# Designing a nanobody against a Stage 0 sporulation protein A homolog

The target is a Stage 0 sporulation protein A homolog: MARILICDDSNLSRGNLKKILTTKGHEIVGEAVNGEEACKKYSELKPELVTMDITMPKMDGIAALKKIIQENPRAKVIMISALGQAPKILEAINSGAKSYVTKPFDANKVLSAVDEVLKA

The binder starts as this nanobody, numbered sequentially rather than by an antibody scheme: DVQLVESGGGLVQAGGSLRLSCAASGFTVIDYLTYWGRQAPGKGREWVSFIRPNSPTTAYASSVKGRFTISRDNAKNTLYLQMNNLKPEDTALYYCAKLNNDDGVYPASWGQGTQVTVSS

The predicted pose of the binder on its target:
Amino acid sequence: MARILICDDSNLSRGNLKKILTTKGHEIVGEAVNGEEACKKYSELKPELVTMDITMPKMDGIAALKKIIQENPRAKVIMISALGQAPKILEAINSGAKSYVTKPFDANKVLSAVDEVLKA
Amino acid sequence: DVQLVESGGGLVQAGGSLRLSCAASGFTVIDYLTYWGRQAPGKGREWVSFIRPNSPTTAYASSVKGRFTISRDNAKNTLYLQMNNLKPEDTALYYCAKLNNDDGVYPASWGQGTQVTVSS
């Protein structure tokens, strides 16, 4: 069980991810719909893990990742990526993201990524 | 076991050229997105160039575009980086990597790297 912040501007994607994570006993401590909100809520909620969509309005997920890692170099961030975003995935990995999950995702992909990142 | 072994680094004067090689074993290079990254002293990692699986499609970071060329030799299972018109800011540990298709804690596999030092 972990305290998780979900960051995605899509209500559908965020809702699906919330269902997957809560079904396995994780607590969703907050949700964000853009990178600025993600950074603010990270500081306020101090989650154990963040799921971060790359494409969001205002501030994208890569920019938010960098700010969160600057605040906490040990932050555990899993990026959520659409197919074909190789440059952004590579940038995220090099910026300190612990993992990535491609859309469309299923419960097994998400839960495996979360479990592995939390063990690290 | 997946292994990536880089070679071809060294000391070179500004304006010079080097060709890096990455011998891969444990996987078939054409089946994966493979890439070169680098880490300069006191800096974070950055990707430099990648080549897509089962495609001649390549991409380059803006800092090296027009000067560096990525290629692969499927028969030798080897990735190359031709570096021309080298600059002191290209000084870094260069590593080759593959993006894992599996989601999880290890989103990429990479080698130990080969040092490139560009003197003014």

All structures and binding effects here are a prediction model's presumably reasonable guesses, not measurements.

1. The first variant makes Y35F, R52P and G104A in the binder. Y35 rests on target L90, R52 grazes target G84 and A86, and G104 has a backbone hydrogen bond to target S99. Here's what the substitutions do: they lower predicted affinity. No reliable pose emerges, though proline and alanine may restrict shapes the loops need. The starting design remains the parent sequence.

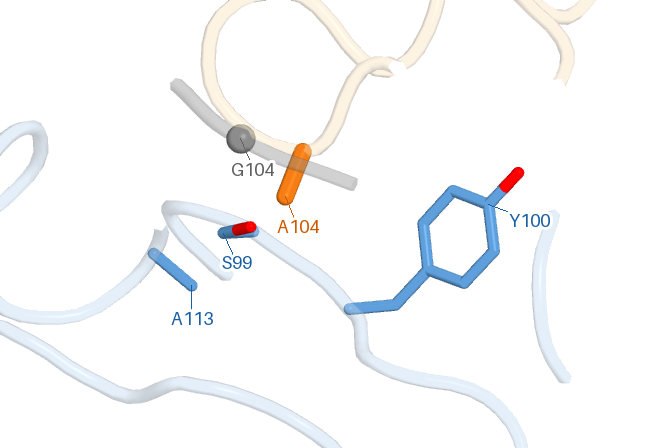
G104A laid onto the parent's pose near target S99, Y100 and A113, with the old residue gray, the new one orange and target residues blue. The close-ups each come from a single predicted structure, whose polar contacts are dashed; the discussion ignores those that don't recur across predictions.

2. F50L and L99Y change two binder residues that lie against target L90, with F50 also covering target A86 and P87. If both were made, binding would probably be compromised. The new contacts are uncertain, but shrinking one side chain and enlarging another plausibly spoils the fit to this nonpolar patch.

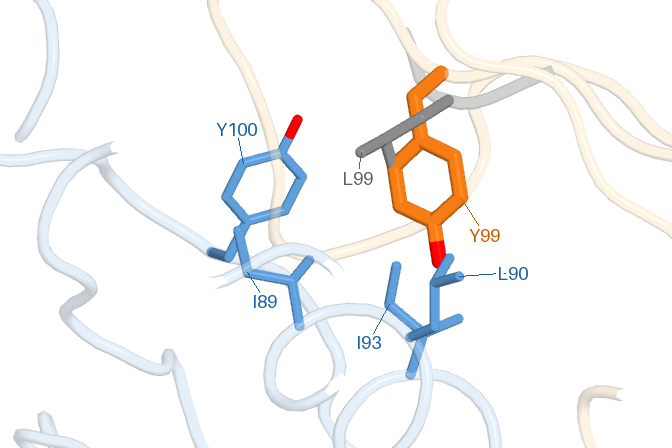
L99Y laid onto the parent's pose beside target I89, L90, I93 and Y100.

3. Next come R52N, L99K and V105L. Binder L99 sits on target L90, while R52 brushes target G84 and A86, and V105 skims target S99. Where these substitutions are made, predicted affinity falls sharply. The binder cannot be placed confidently, and a charged lysine facing a hydrophobic surface is one possible cause.

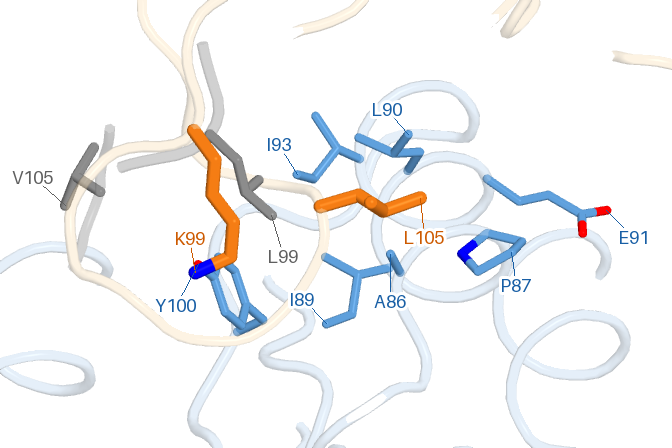
V105L and L99K overlaid on the parent's pose, with target residues including I89, L90, I93 and Y100.

4. This variant combines R52S, D102P and A108V. Binder R52 lightly touches target G84 and A86, and the other two have no steady partner. The predicted binding call is a loss. No dependable pose results, and the sparse original contacts do not explain why.

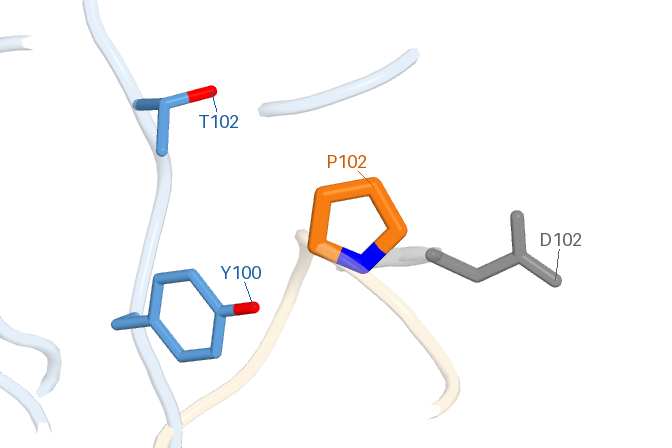
D102P laid onto the parent's pose near target Y100 and T102.

5. L33D replaces a binder leucine resting on target L90, and V105I enlarges a valine that just reaches target S99. If the binder takes on both, its engagement is predicted to be impaired. Its placement is unresolved, but aspartate is costly to pull out of water and may suit L90 poorly.

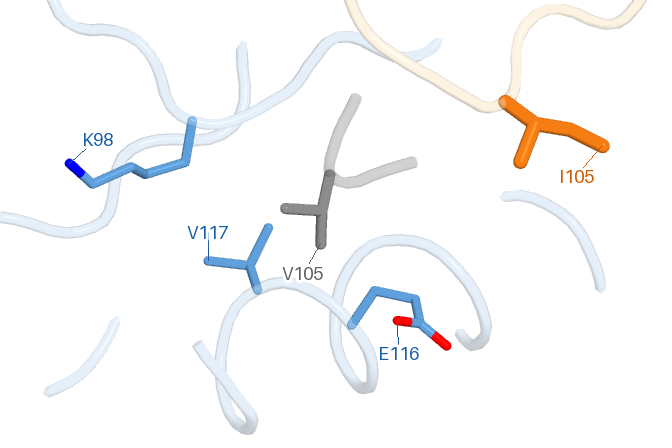
V105I overlaid on the parent's pose near target K98, E116 and V117.

6. Y35R, G104Y and V105W alter the binder's packing against target L90, its backbone hydrogen bond to target S99 and a faint contact with that same serine, respectively. Here's what they do in the model: they lower affinity greatly. No convincing complex forms, perhaps because of the charge near L90 or the two bulky rings added to CDR3, the third binding loop.

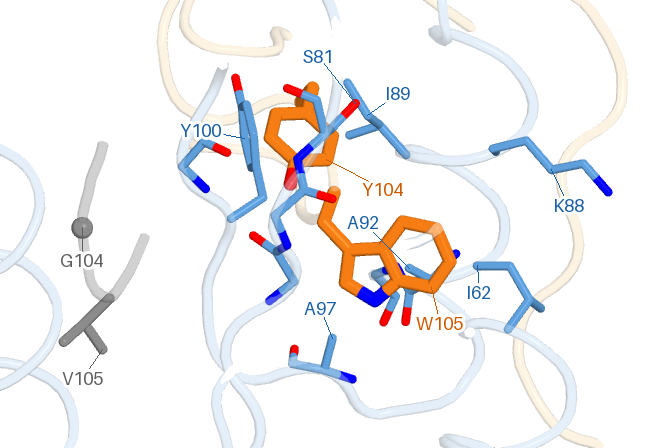
V105W and G104Y laid onto the parent's pose among target residues including I89, I93, Y100 and V101.

7. S55T and N101D change two binder residues with no steady target contact. If they were made, binding is predicted to improve, so this variant becomes the parent sequence. T55 stays off the target, D101 grazes target Y100, and binder P107 gains packing against target K98. In this design, binder D102 also forms a salt bridge with target K109. CDR3 may be settling into a better position, though neither substitution can be credited alone.

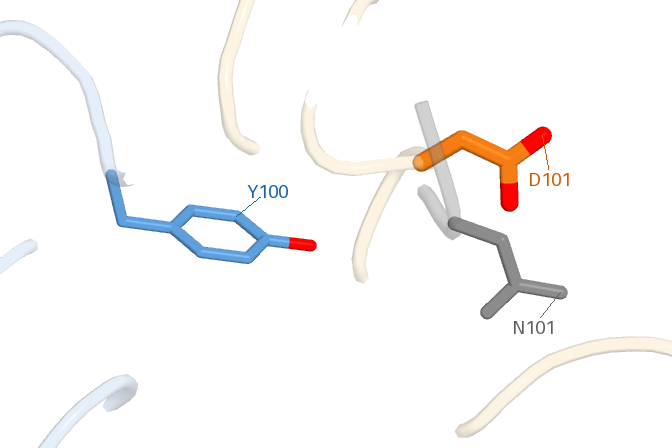
N101D beside target Y100.

8. The new parent receives R52Y, G104E and P107L. Binder R52 skims target G84 and A86, G104 just reaches target E116, and P107 nestles against target I93, K98 and Y100. With these substitutions, modelled affinity drops steeply. The pose is uncertain, but the new glutamate could repel E116, and replacing both glycine and proline could reshape the loop.

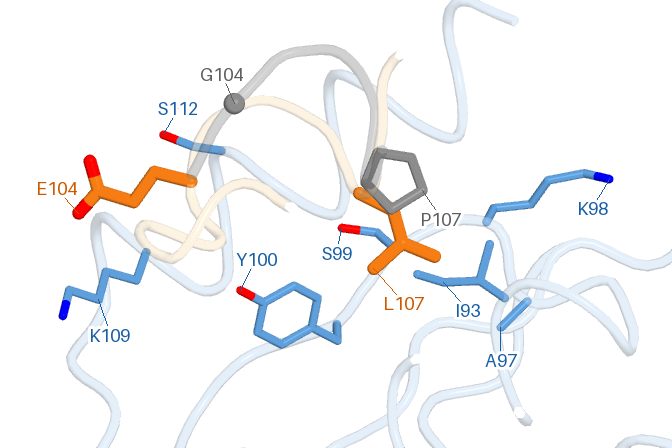
P107L and G104E with target residues including I93, K98, Y100 and K109.

9. L99M, D102K and V105K all fall in CDR3. Binder L99 lies against target I89 and Y100, and V105 brushes target E116. Binder D102 touches target Y100, hydrogen bonds to target T102 and pairs with target K109. The computed call is a large loss. No trustworthy pose remains, and reversing the charge opposite K109 is a plausible contributor.

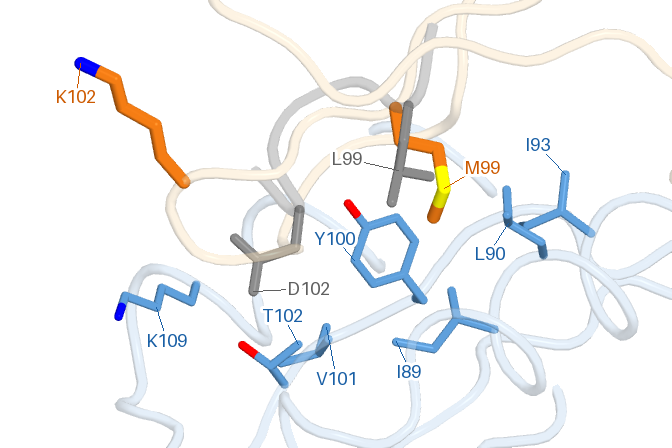
L99M and D102K with target residues including I89, Y100, T102 and K109.

10. Y35I, R52Q and L99I replace the binder's ring on target L90, its glancing contact with target G84 and A86, and its leucine on target I89 and Y100. If the binder takes these on, engagement is expected to be severely impaired. The new contacts are unclear. Isoleucine is nonpolar but branches close to the backbone, so shape may matter here as well as hydrophobicity.

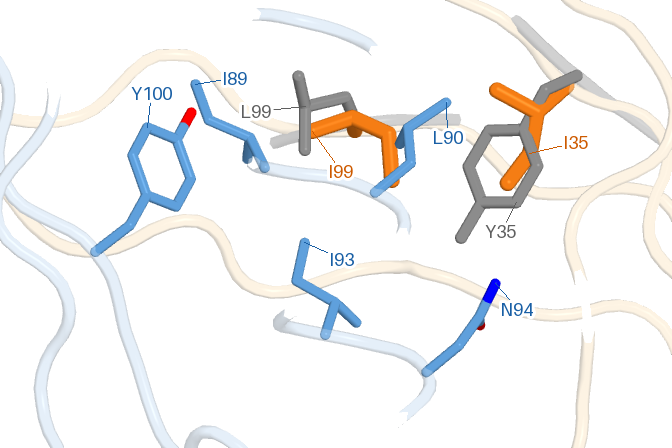
L99I and Y35I overlaid on the parent's pose beside target I89, L90, I93, N94 and Y100.

11. R52K, N54Y and P56D rework the binder's CDR2 loop. Of the three, only R52 reaches the target, lightly, at G84 and A86. Here's their predicted effect: affinity goes down. The model finds no firm pose and the old contacts offer little explanation, although losing proline might loosen the loop.

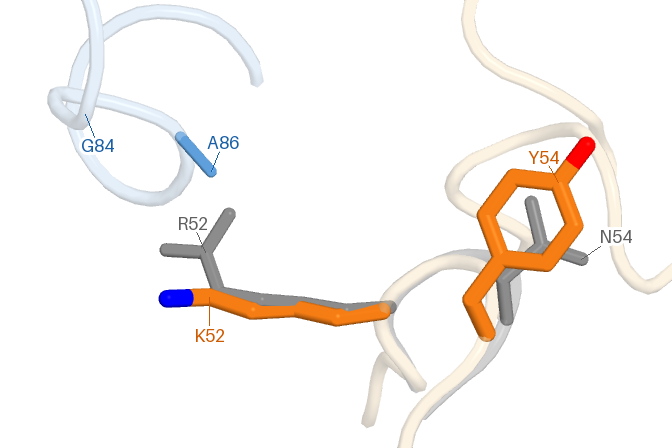
R52K and N54Y near target G84 and A86.

12. F50Y adds a hydroxyl to the binder ring covering target A86, P87 and L90, while D102K replaces the aspartate engaging target Y100, T102 and K109. If both were made, binding would probably suffer, according to the model. With no reliable pose, either a buried hydroxyl or a lysine facing K109 could be responsible.

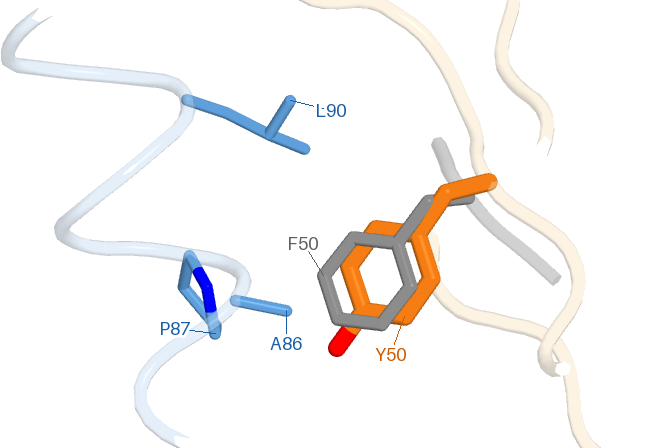
F50Y beside target A86, P87 and L90.

13. Y35F removes the hydroxyl from the binder tyrosine on target L90, and L99V shortens the leucine on target I89 and Y100. Where both are made, predicted affinity plunges. The binder has no well-defined placement, suggesting that it depends on the hydroxyl, the reach of leucine or both.

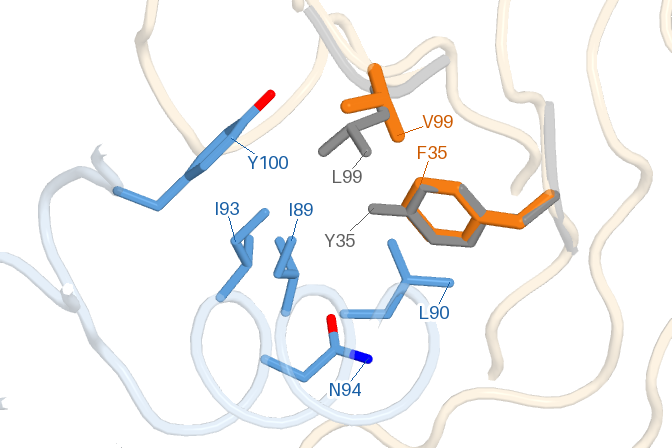
L99V and Y35F laid onto the parent's pose beside target I89, L90, I93, N94 and Y100.

14. This variant carries T28N, T34M and P107T. Neither binder threonine holds a steady target contact, while P107 rests on target I93, K98 and Y100. The predicted call is a large gain, making this the parent sequence. N28 and M34 stay off the target, T107 lies against target S99, and the pose shifts. Binder Y35 gains packing and a hydrogen bond with target N94, and L99 trades target Y100 for L90. Binder L33 loses its packing on L90, and N100 loses its backbone hydrogen bond to target Y100. Removing proline may let CDR3 settle differently, but the two CDR1 substitutions could also help indirectly.

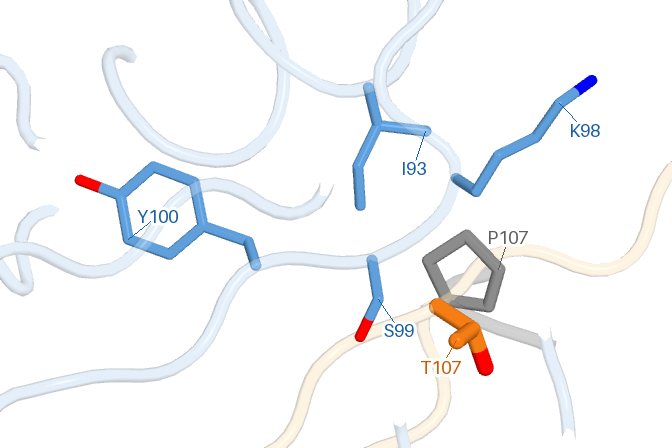
P107T with target I93, K98, S99 and Y100.

15. L33H changes a binder leucine that now only grazes target A86 and L90, and D103E lengthens an aspartate lying against target K109. If the binder takes on both, engagement is predicted to be greatly impaired. H33 keeps just a faint contact with A86, while E103 retains its packing and adds a salt bridge to K109. These contacts do not explain so large a loss, though an exposed salt bridge may be worth too little to offset a more polar residue at 33.

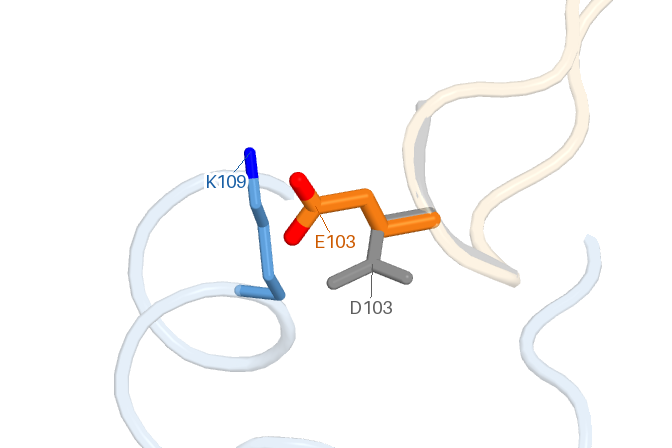
D103E beside target K109.

16. I30R changes a binder residue with no steady target partner, and R52K changes one that skims target A86. Here's what they do: they leave predicted affinity about the same, and the parent sequence is kept. Neither new residue holds a target contact, which probably explains the tolerance.

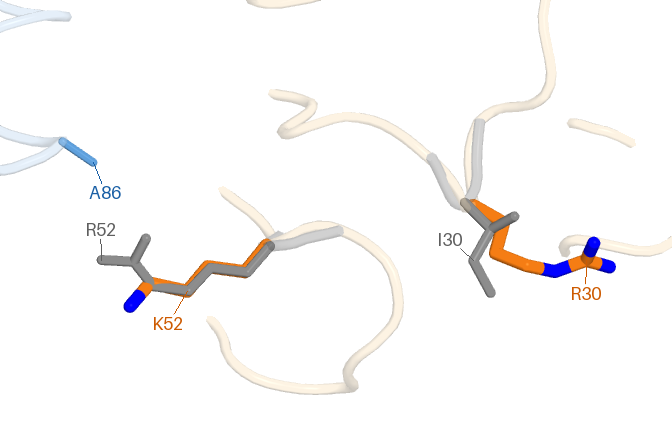
R52K and I30R with target A86.

The best design carries T28N, T34M, S55T, N101D and P107T, and is predicted to bind far better than the start, with a confidently modelled interface: DVQLVESGGGLVQAGGSLRLSCAASGFNVIDYLMYWGRQAPGKGREWVSFIRPNTPTTAYASSVKGRFTISRDNAKNTLYLQMNNLKPEDTALYYCAKLNDDDGVYTASWGQGTQVTVSS

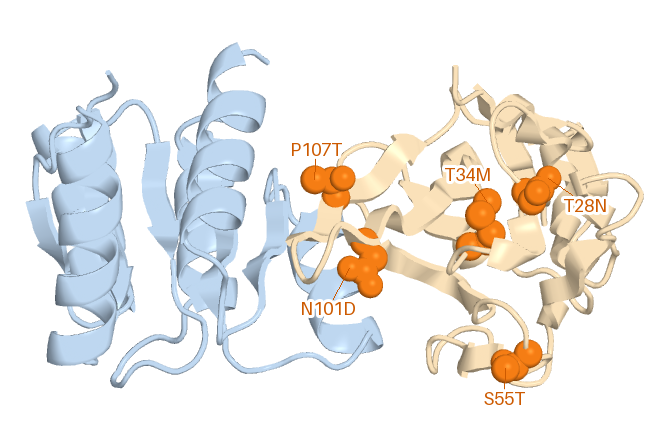
The whole final complex, with the target pale blue, the binder pale orange and side chains that differ from the start as orange spheres.

What does this target want from a binder? The predictions favor a close nonpolar fit over the helix bearing target A86, P87, I89 and L90, supplied by aromatic binder residues Y35, W47 and F50 and by leucine at 99. Target N94 adds a polar anchor, hydrogen bonding with binder Y35 and Y95 while R45 rests against it.

Along the target's strand from S99 to T102, the predictions favor a CDR3 that pairs backbone to backbone, joining binder G104 to target T102 and binder Y106 to target Y100. Y106 also leans on target I89, V105 supplies a small nonpolar side chain for target V101, and T107 meets target S99. Acidic binder residues D102 and D103 sit by target K109, with D102 forming the salt bridge.

The predictions argue against charge on the nonpolar patch, lysine at binder position 102, larger residues at 104 and 105, and even conservative changes at 35, 50 and 99, although all were tried only in combinations. An extra salt bridge does not guarantee a gain. Both predicted improvements keep the binder's aromatic residues and L99, and appear to work by adjusting the loops around them.